The target is a putative beta-lactamase-inhibitor-like PepSY-like domain-containing protein from Flavobacterium.

Target sequence: MKNIILFALLLSGGFFCTAQSSKISVAELPQPAKIFLSKHYKNRPVASCRKKDASTAPYEVRLAQGTAIKFAENGDWREVDGDGASLPKAMLPENVAEYIQANFPRKRITSIEKSANSIEVNLNGDIALAFDAKGQLLQ

Starting antibody Fv, with heavy (HC) and light (LC) chains each numbered sequentially: VH: QVQLVQSGAEVKKPGSSVKVSCKASGYTFTKYNIHWVRQAPGQGLEWIGVIRLKRGRTAYNQKFKGRATITADKSTSTAYMELSSLRSEDTAVYYCARGSRIPGVINIGLDVWGQGTLVTVSS VL: QIQLTQSPSSLSASVGDRVTITCSASSSIDDLYWYQQKPGKAPKAWIYKASNLYSGVPSRFSGSGSGTDYTLTISSLQPEDFATYYCQQMEDYPWTFGGGTKVEIK

This is the structural model for those sequences.
Amino acid sequence: MKNIILFALLLSGGFFCTAQSSKISVAELPQPAKIFLSKHYKNRPVASCRKKDASTAPYEVRLAQGTAIKFAENGDWREVDGDGASLPKAMLPENVAEYIQANFPRKRITSIEKSANSIEVNLNGDIALAFDAKGQLLQ
Amino acid sequence: QVQLVQSGAEVKKPGSSVKVSCKASGYTFTKYNIHWVRQAPGQGLEWIGVIRLKRGRTAYNQKFKGRATITADKSTSTAYMELSSLRSEDTAVYYCARGSRIPGVINIGLDVWGQGTLVTVSS
Amino acid sequence: QIQLTQSPSSLSASVGDRVTITCSASSSIDDLYWYQQKPGKAPKAWIYKASNLYSGVPSRFSGSGSGTDYTLTISSLQPEDFATYYCQQMEDYPWTFGGGTKVEIK
């Protein structure tokens, strides 16, 4: 039975020495995370929602379409991975979105990683761009 | 010198799995991607997938989704590709190759290749 | 997925000949790459972003093209240039290769 193998793998927490995580509901997400999902992914089914121990981005949401989002403890988004889908430029600061439109008009955004000091934007074609907190391109 | 060194040739039975290693040296491992490409005897090149080493994110050719698993160990600068449910048509040389990942650097494609690992699947 | 069609699949040429290999994409792309492979060896990076030679690639090689149509040209074929040449797109996953063009001794 294929379901037995999948069930056993899901129950084997810590299998590859990953951090512990707990299933949570969407209602348990911090308010900024709920606002983000409502703004960019309104009415998209959530496949899983979890909180990770000892992480700088402990809230992990995966949408049924495959998109994965990580949020900080306060609910600010930190990572969005489209899992093959394009991400909207509206997630980025206006000057970063404008830079990408001007210099890479035919490329799609595949993932974004955000920290206090920088934003990393990945485009199709294995292109990675890094911007500082002010939206200026890093070298 | 930048180098990718792969594990040795393997002979496998149908239905089994193989795990090929790719050890990187001479550069900052986490600043680049590792791709896996295979070549059946007398045939062209076929992309299997990629791992982006900064955060361990992967993408796969749909042909191999569900059978291929790409992982890495940052502490040993080693990438791995595991292919399960092997069939005779999986007989090929398997290559790892480095792809550009440094922000602001022109994408130069697959600039450094491993020597290849022959995997033979036969009963 | 983006298909790459190389032409010809093989060719025979003499030392000193001018050789042209084509690669056609099924949809418009910005990035095309070329690799050289000799029998029993791993591919070597040859040309990136259509026209830029990797370090150590002889200047008799050149690349050109845009959109859907790309070429690799060898201006005066040398003995060490007998190999198979593959084009590759890096526009979208899955990354795909052309079928290869084998350059053989006439």
């Amino acid at each position: 039975m294929k379901n037995i193998i999948l069930f056993a793998l899901l129950l084997s927490g810590g299998f590859f020495c990953t951090a512990q995580s707990s299933k949570i509901s969407v209602a348990e997400l911090p308010q900024p995370a709920k606002i983000f999902l409502s703004k960019h992914y309104k009415n998209r089914p959530v496949a899983s929602c979890r909180k990770k121990d000892a992480s700088t981005a402990p809230y992990e949401v995966r949408l049924a379409q495959g998109t994965a989002i990580k949020f900080a403890e306060n609910g600010d988004w930190r990572e969005v991975d489209g899992d093959g889908a394009s991400l909207p430029k509206a997630m980025l600061p206006e000057n970063v979105a404008e830079y990408i439109q001007a210099n890479f008009p035919r490329k799609r955004i595949t993932s974004i990683e955000k920290s206090a000091n920088s934003i990393e934007v990945n485009l199709n074609g294995d292109i990675a761009l890094a911007f500082d907190a002010k939206g200026q391109l890093l070298q | 010198q930048v180098q990718l060194v792969q594990s040795g040739a393997e002979v496998k039975k149908p239905g089994s799995s193989v795990k090929v290693s790719c050890k990187a040296s001479g550069y900052t491992f986490t600043k680049y991607n590792i791709h896996w490409v295979r070549q059946a005897p007398g045939q062209g090149l076929e992309w299997i997938g990629v791992i982006r080493l900064k955060r361990g994110r992967t993408a796969y050719n749909q042909k191999f989704k569900g059978r291929a698993t790409i992982t890495a160990d940052k502490s040993t600068s080693t990438a791995y590709m595991e292919l399960s449910s092997l069939r005779s048509e999986d007989t090929a040389v398997y290559y790892c190759a480095r792809g550009s990942r440094i922000p602001g650097v022109i994408n130069i494609g697959l600039d450094v290749w491993g020597q290849g690992t022959l995997v033979t699947v036969s009963s | 997925q983006i298909q790459l069609t190389q032409s010809p699949s093989s060719l025979s040429a003499s030392v000193g000949d001018r050789v042209t290999i084509t690669c056609s994409a099924s949809s418009s792309i910005d990035d095309l790459y070329w690799y050289q492979q000799k029998p029993g060896k791993a591919p070597k990076a040859w040309i990136y972003k259509a026209s830029n030679l990797y370090s150590g690639v002889p200047s008799r090689f050149s690349g050109s093209g845009s959109g859907t149509d790309y070429t690799l040209t060898i201006s005066s074929l040398q003995p060490e240039d007998f190999a198979t040449y593959y084009c590759q797109q890096m526009e979208d996953y899955p990354w795909t290769f052309g079928g290869g063009t084998k350059v053989e001794i006439k």

All structures and binding effects here are computed estimates that experiments would have to confirm.

## Design 1: HC 57

With HC p.Arg57Asn in CDR-H2, predicted binding is essentially unchanged from the starting antibody, which remains the reference. The arginine forms salt bridges with target Glu79 and Asp81. The asparagine cannot be placed reliably, but the result suggests those bridges are dispensable.

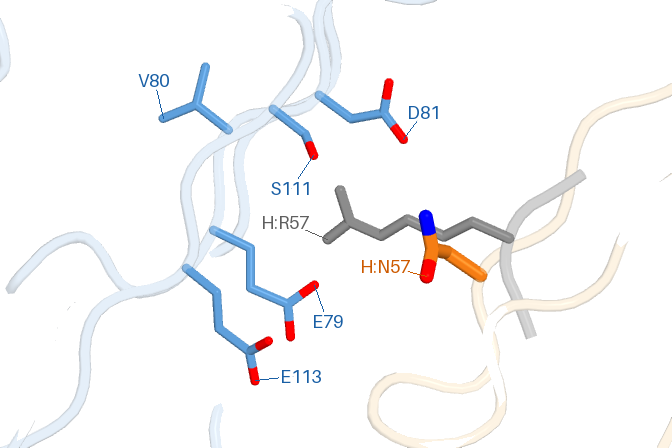
HC p.Arg57Asn, with the old side chain in gray, the new in orange, and target residues including Glu79 and Asp81 in blue. Throughout, dashed lines are the polar contacts of just the one model drawn; the discussion ignores those that don't recur across predictions.

## Design 2: HC 57, LC 90

Pairing HC p.Arg57Tyr with LC p.Met90Tyr ranks lower. The swaps remove the same arginine and a CDR-L3 methionine that grazes target Gly125 and Asp126. Either ring might crowd the interface, but without a dependable structure the cause stays open.

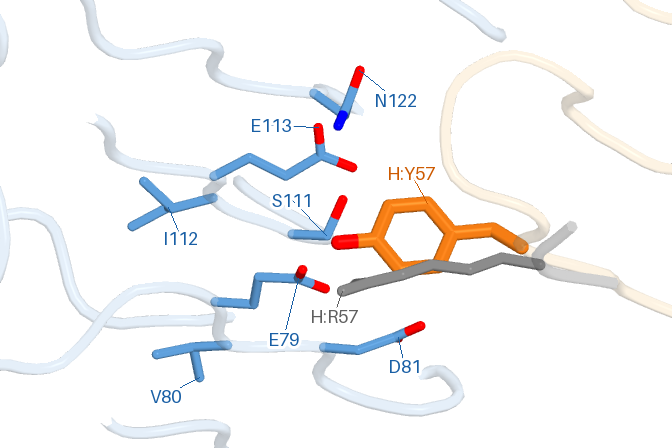
HC p.Arg57Tyr, overlaid on the reference pose, with target residues including Glu79, Asp81 and Glu113.

## Design 3: HC 52, HC 103

HC p.Arg52Val with HC p.Pro103Tyr comes out about level and is not kept. In CDR-H2, the arginine only brushes target Ser111, Asn122 and Asp126, and valine makes no lasting contact. In CDR-H3, the proline rests against target Ala128 and Ala130. Tyrosine retains the Ala130 contact, hydrogen-bonds to target Glu120 and pairs backbones with Ala128. HC Arg101 and LC Ser28 lose hydrogen bonds, perhaps offsetting the gains.

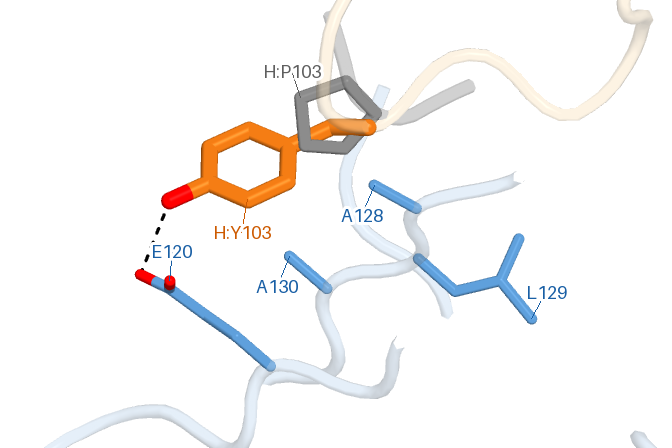
HC p.Pro103Tyr beside target Glu120, Ala128, Leu129 and Ala130.

## Design 4: HC 55, LC 92

Together, HC p.Arg55Ser and LC p.Asp92Lys reduce predicted binding. HC Arg55 forms salt bridges with target Glu79 and Glu113, while LC Asp92 pairs with target Arg108 and hydrogen-bonds to Asn124. The new arrangement is uncertain. Lost charge pairs or repulsion between lysine and target Arg108 could contribute.

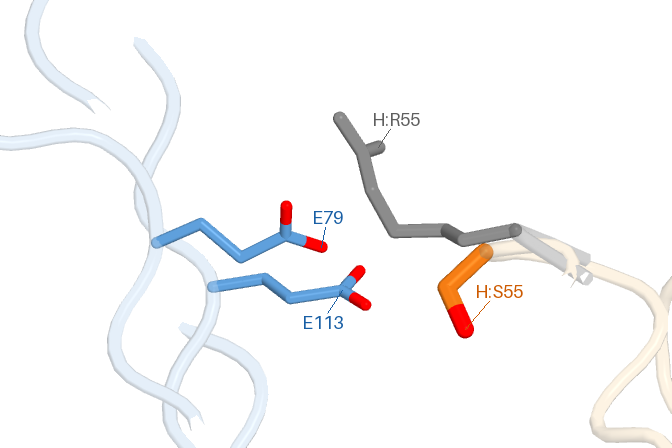
HC p.Arg55Ser with target Glu79 and Glu113.

## Design 5: LC 30

LC p.Asp30Trp comes out behind in the prediction. This CDR-L1 aspartate forms a salt bridge with Arg106 in a basic target loop. Tryptophan's placement is unresolved, but a bulky neutral ring cannot supply that charge pairing, which may explain the drop.

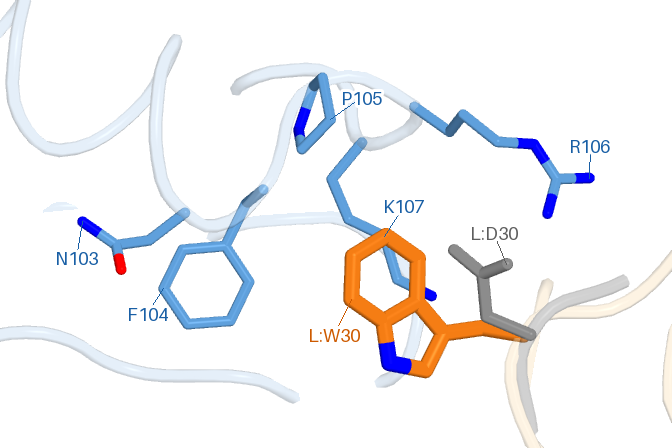
LC p.Asp30Trp beside target residues Asn103 through Lys107.

## Design 6: HC 35

The CDR-H1 swap HC p.Hia35Asn ranks about level, so the reference stands. The histidine makes only marginal contact with target Asp126, so there may be little to lose. No trustworthy structure shows what asparagine does instead.

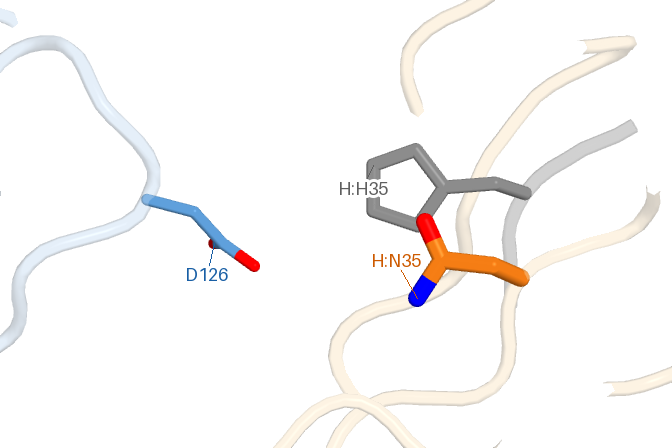
HC p.His35Asn with target Asp126.

## Design 7: HC 107, LC 92

Predicted binding is reduced by HC p.Asn107His combined with LC p.Asp92Thr. The CDR-H3 asparagine hydrogen-bonds to the backbone of target Gly125, and the aspartate pairs with target Arg108. Neither replacement is modelled with confidence. As in design 4, losing the aspartate's charge may matter, though neither design isolates it.

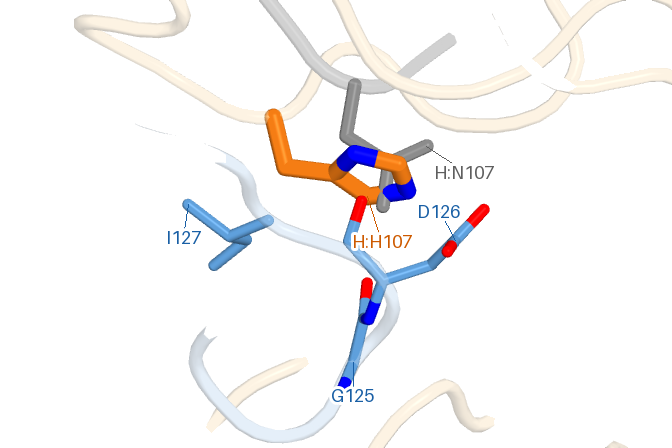
HC p.Asn107His near target Gly125, Asp126 and Ile127.

## Design 8: HC 102

HC p.Ile102Phe ranks far higher and becomes the reference. The CDR-H3 isoleucine has no persistent contact, whereas phenylalanine lies against Glu120, Ala128 and Ala130 on the target's strands. The small alanines probably leave a shallow surface that a flat ring covers well.

Nearby, HC Ser100 gains hydrogen bonds to target Asp126, and HC Gly104 pairs backbones with target Ala128, although HC Arg101 loses its bond to target Asn122. The ring may help seat the whole loop.

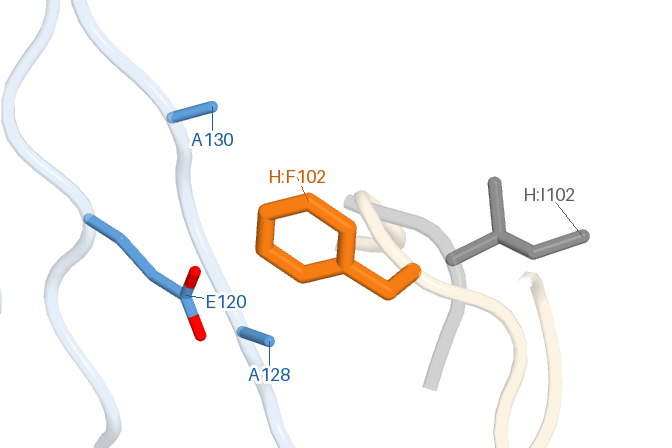
HC p.Ile102Phe with target Glu120, Ala128 and Ala130.

## Design 9: LC 90

LC p.Met90Gln falls far behind in the prediction. The methionine's backbone hydrogen-bonds to that of target Gly125. Glutamine instead contacts target Ile127 and bonds through its backbone to Lys107, and the antibody shifts position. CDR-H3 gains backbone bonds, but HC Arg57 loses salt bridges and HC Ser100 loses its bond to the target Asp126 backbone. The polar side chain apparently favors a less suitable fit.

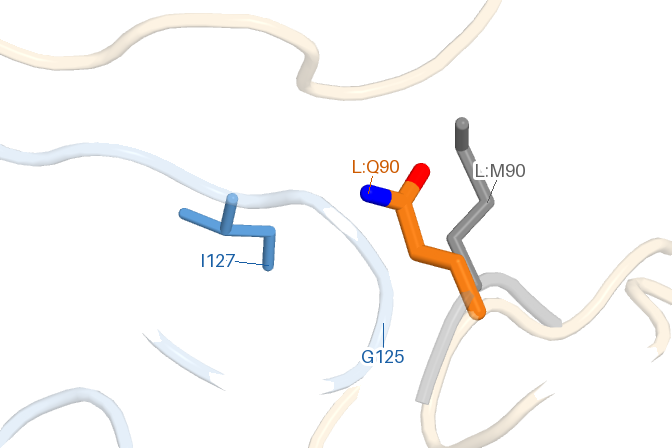
LC p.Met90Gln with target Gly125 and Ile127, the old binder overlaid on the new pose.

## Design 10: HC 54

Predicted binding is improved by HC p.Lys54His, which joins the reference. In CDR-H2, the lysine's salt bridge to target Glu120 gives way to a histidine hydrogen bond. That exchange alone does not explain the gain, though a less flexible side chain may cost less to hold in place.

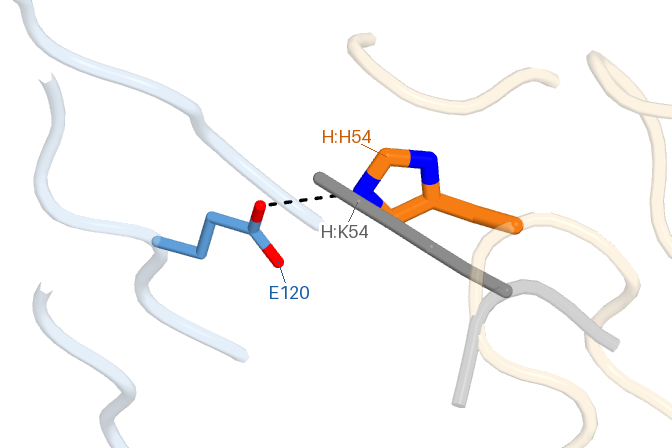
HC p.Lys54His beside target Glu120.

## Design 11: HC 100

HC p.Ser100Gly leaves predicted binding about unchanged and is not carried forward. Serine sits against target Asp126, hydrogen-bonding to its side chain and backbone. Glycine still bonds to that aspartate through its own backbone, which may make the hydroxyl unnecessary.

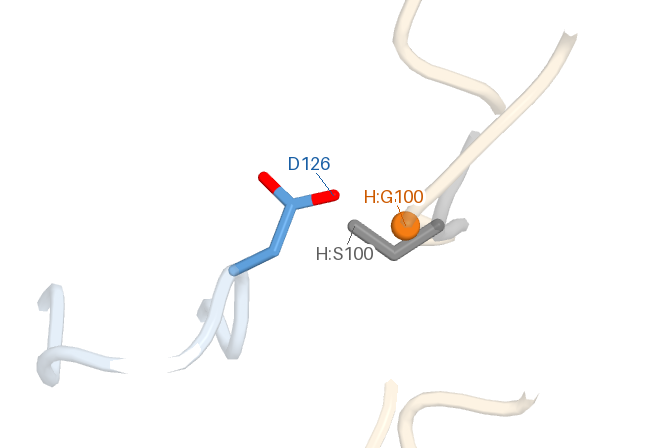
HC p.Ser100Gly with target Asp126.

## Design 12: HC 55, HC 103

The combination of HC p.Arg55Ser and HC p.Pro103Asn ranks lower. The arginine's salt bridges, here to target Glu113 and Glu120, shrink to a serine hydrogen bond with Glu120. Proline touches target Ala130 and Gln139, whereas asparagine contacts Leu129 and Leu137 and bonds to nearby target backbone.

Meanwhile, HC Phe102 loses contact with target Glu120, and HC Arg52 loses a salt bridge to target Asp126. Weaker charge pairing or a disturbed CDR-H3 could be responsible.

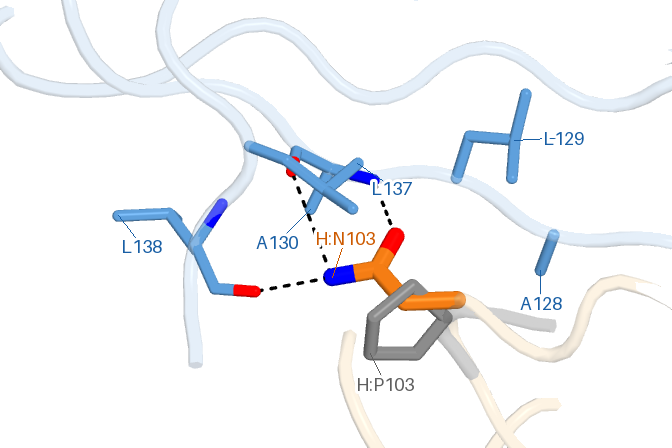
HC p.Pro103Asn with target residues including Ala128, Leu129 and Leu137, the old binder overlaid on the new pose.

## Design 13: HC 102

With HC p.Phe102Asn, predicted binding is sharply reduced. The ring covering target Glu120, Ala128 and Ala130 is gone, and no reliable arrangement emerges. A small polar amide presumably cannot bury the same surface.

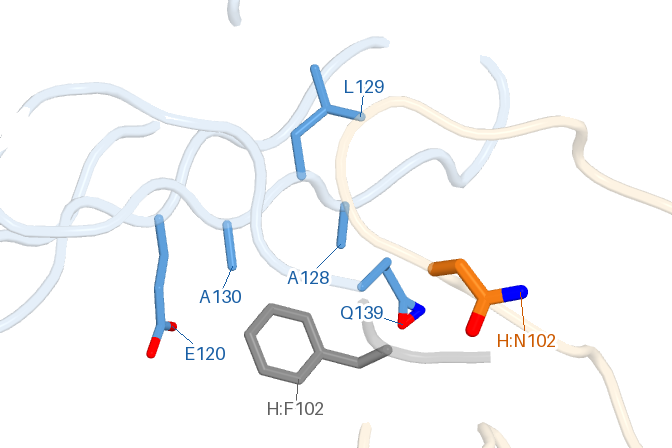
HC p.Phe102Asn, overlaid on the reference pose, with target residues including Glu120, Ala128 and Ala130.

## Design 14: HC 57, LC 95

HC p.Arg57Lys with LC p.Trp95Tyr comes out ahead in the prediction, and both swaps enter the reference. The arginine bridges target Glu79 and Glu113, while lysine keeps only Glu79 and approaches the like-charged target Lys70. In CDR-L3, tyrosine preserves tryptophan's packing against target Asp126 and adds a hydrogen bond to its backbone. LC Met90 also settles against that aspartate. The LC contacts look more favorable, but neither swap is tested alone.

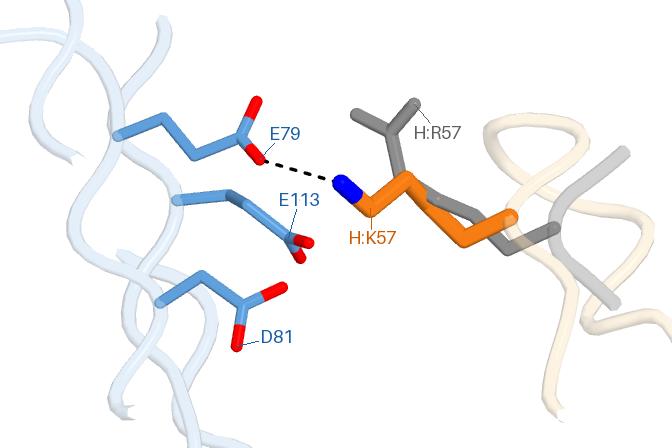
HC p.Arg57Lys with target Glu79, Asp81 and Glu113.

## Design 15: HC 102

HC p.Phe102Tyr roughly ties with the reference, so phenylalanine stays. Both rings cover target Glu120, Ala128 and Ala130, and tyrosine adds a hydrogen bond to Glu120. That bond may only repay the cost of removing water from the hydroxyl.

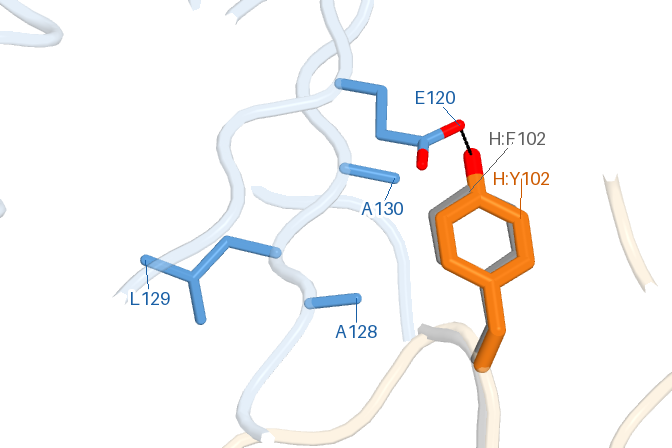
HC p.Phe102Tyr beside target Glu120, Ala128, Leu129 and Ala130.

## Design 16: HC 100

HC p.Ser100Lys ranks far lower. Lysine presses against target Asp126 and Ile127 without serine's hydrogen bonds or a salt bridge of its own. HC His35 also loses a hydrogen bond to that aspartate, and salt bridges gained elsewhere do not compensate. Since glycine is tolerated, size is the likely problem.

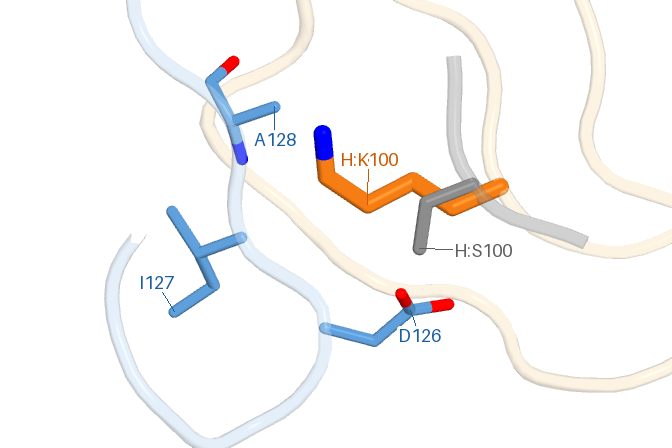
HC p.Ser100Lys near target Asp126, Ile127 and Ala128.

## What the predictions favor

Design 14 is the overall best, with predicted binding far above the start. It carries HC p.Lys54His, HC p.Arg57Lys, HC p.Ile102Phe and LC p.Trp95Tyr, and its interface is modelled with confidence.

Final sequence: VH: QVQLVQSGAEVKKPGSSVKVSCKASGYTFTKYNIHWVRQAPGQGLEWIGVIRLHRGKTAYNQKFKGRATITADKSTSTAYMELSSLRSEDTAVYYCARGSRFPGVINIGLDVWGQGTLVTVSS VL: QIQLTQSPSSLSASVGDRVTITCSASSSIDDLYWYQQKPGKAPKAWIYKASNLYSGVPSRFSGSGSGTDYTLTISSLQPEDFATYYCQQMEDYPYTFGGGTKVEIK

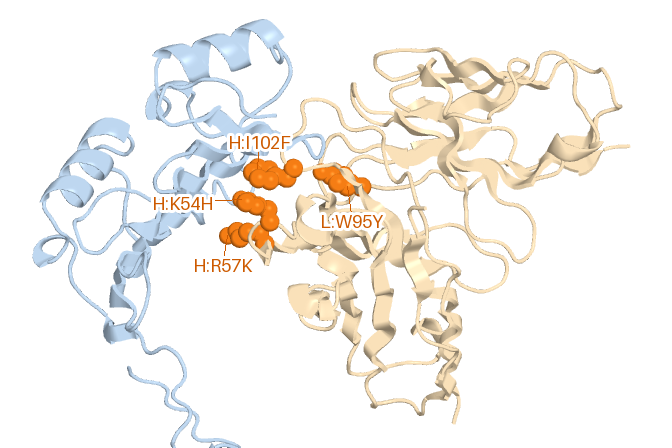
The final complex, with the target pale blue, the binder pale orange and side chains that differ from the start as orange spheres.

The predictions most clearly favor phenylalanine or tyrosine at HC 102, covering target Glu120, Ala128 and Ala130. Around target Asp126, they favor a small residue at HC 100 and methionine over glutamine at LC 90. Tyrosine at LC 95 is favored together with lysine at HC 57.

Acidic residues at LC 30, 31 and 92 meet target Arg106, Lys107 and Arg108, although only LC 30 is tested alone. Facing the target's glutamates, histidine is preferred to lysine at HC 54, and paired swaps suggest keeping HC Arg55.

The predictions argue against removing the ring at HC 102, putting a long side chain at HC 100 or giving up the LC aspartates. Extra hydrogen bonds offer no assured gain, especially when they displace existing contacts.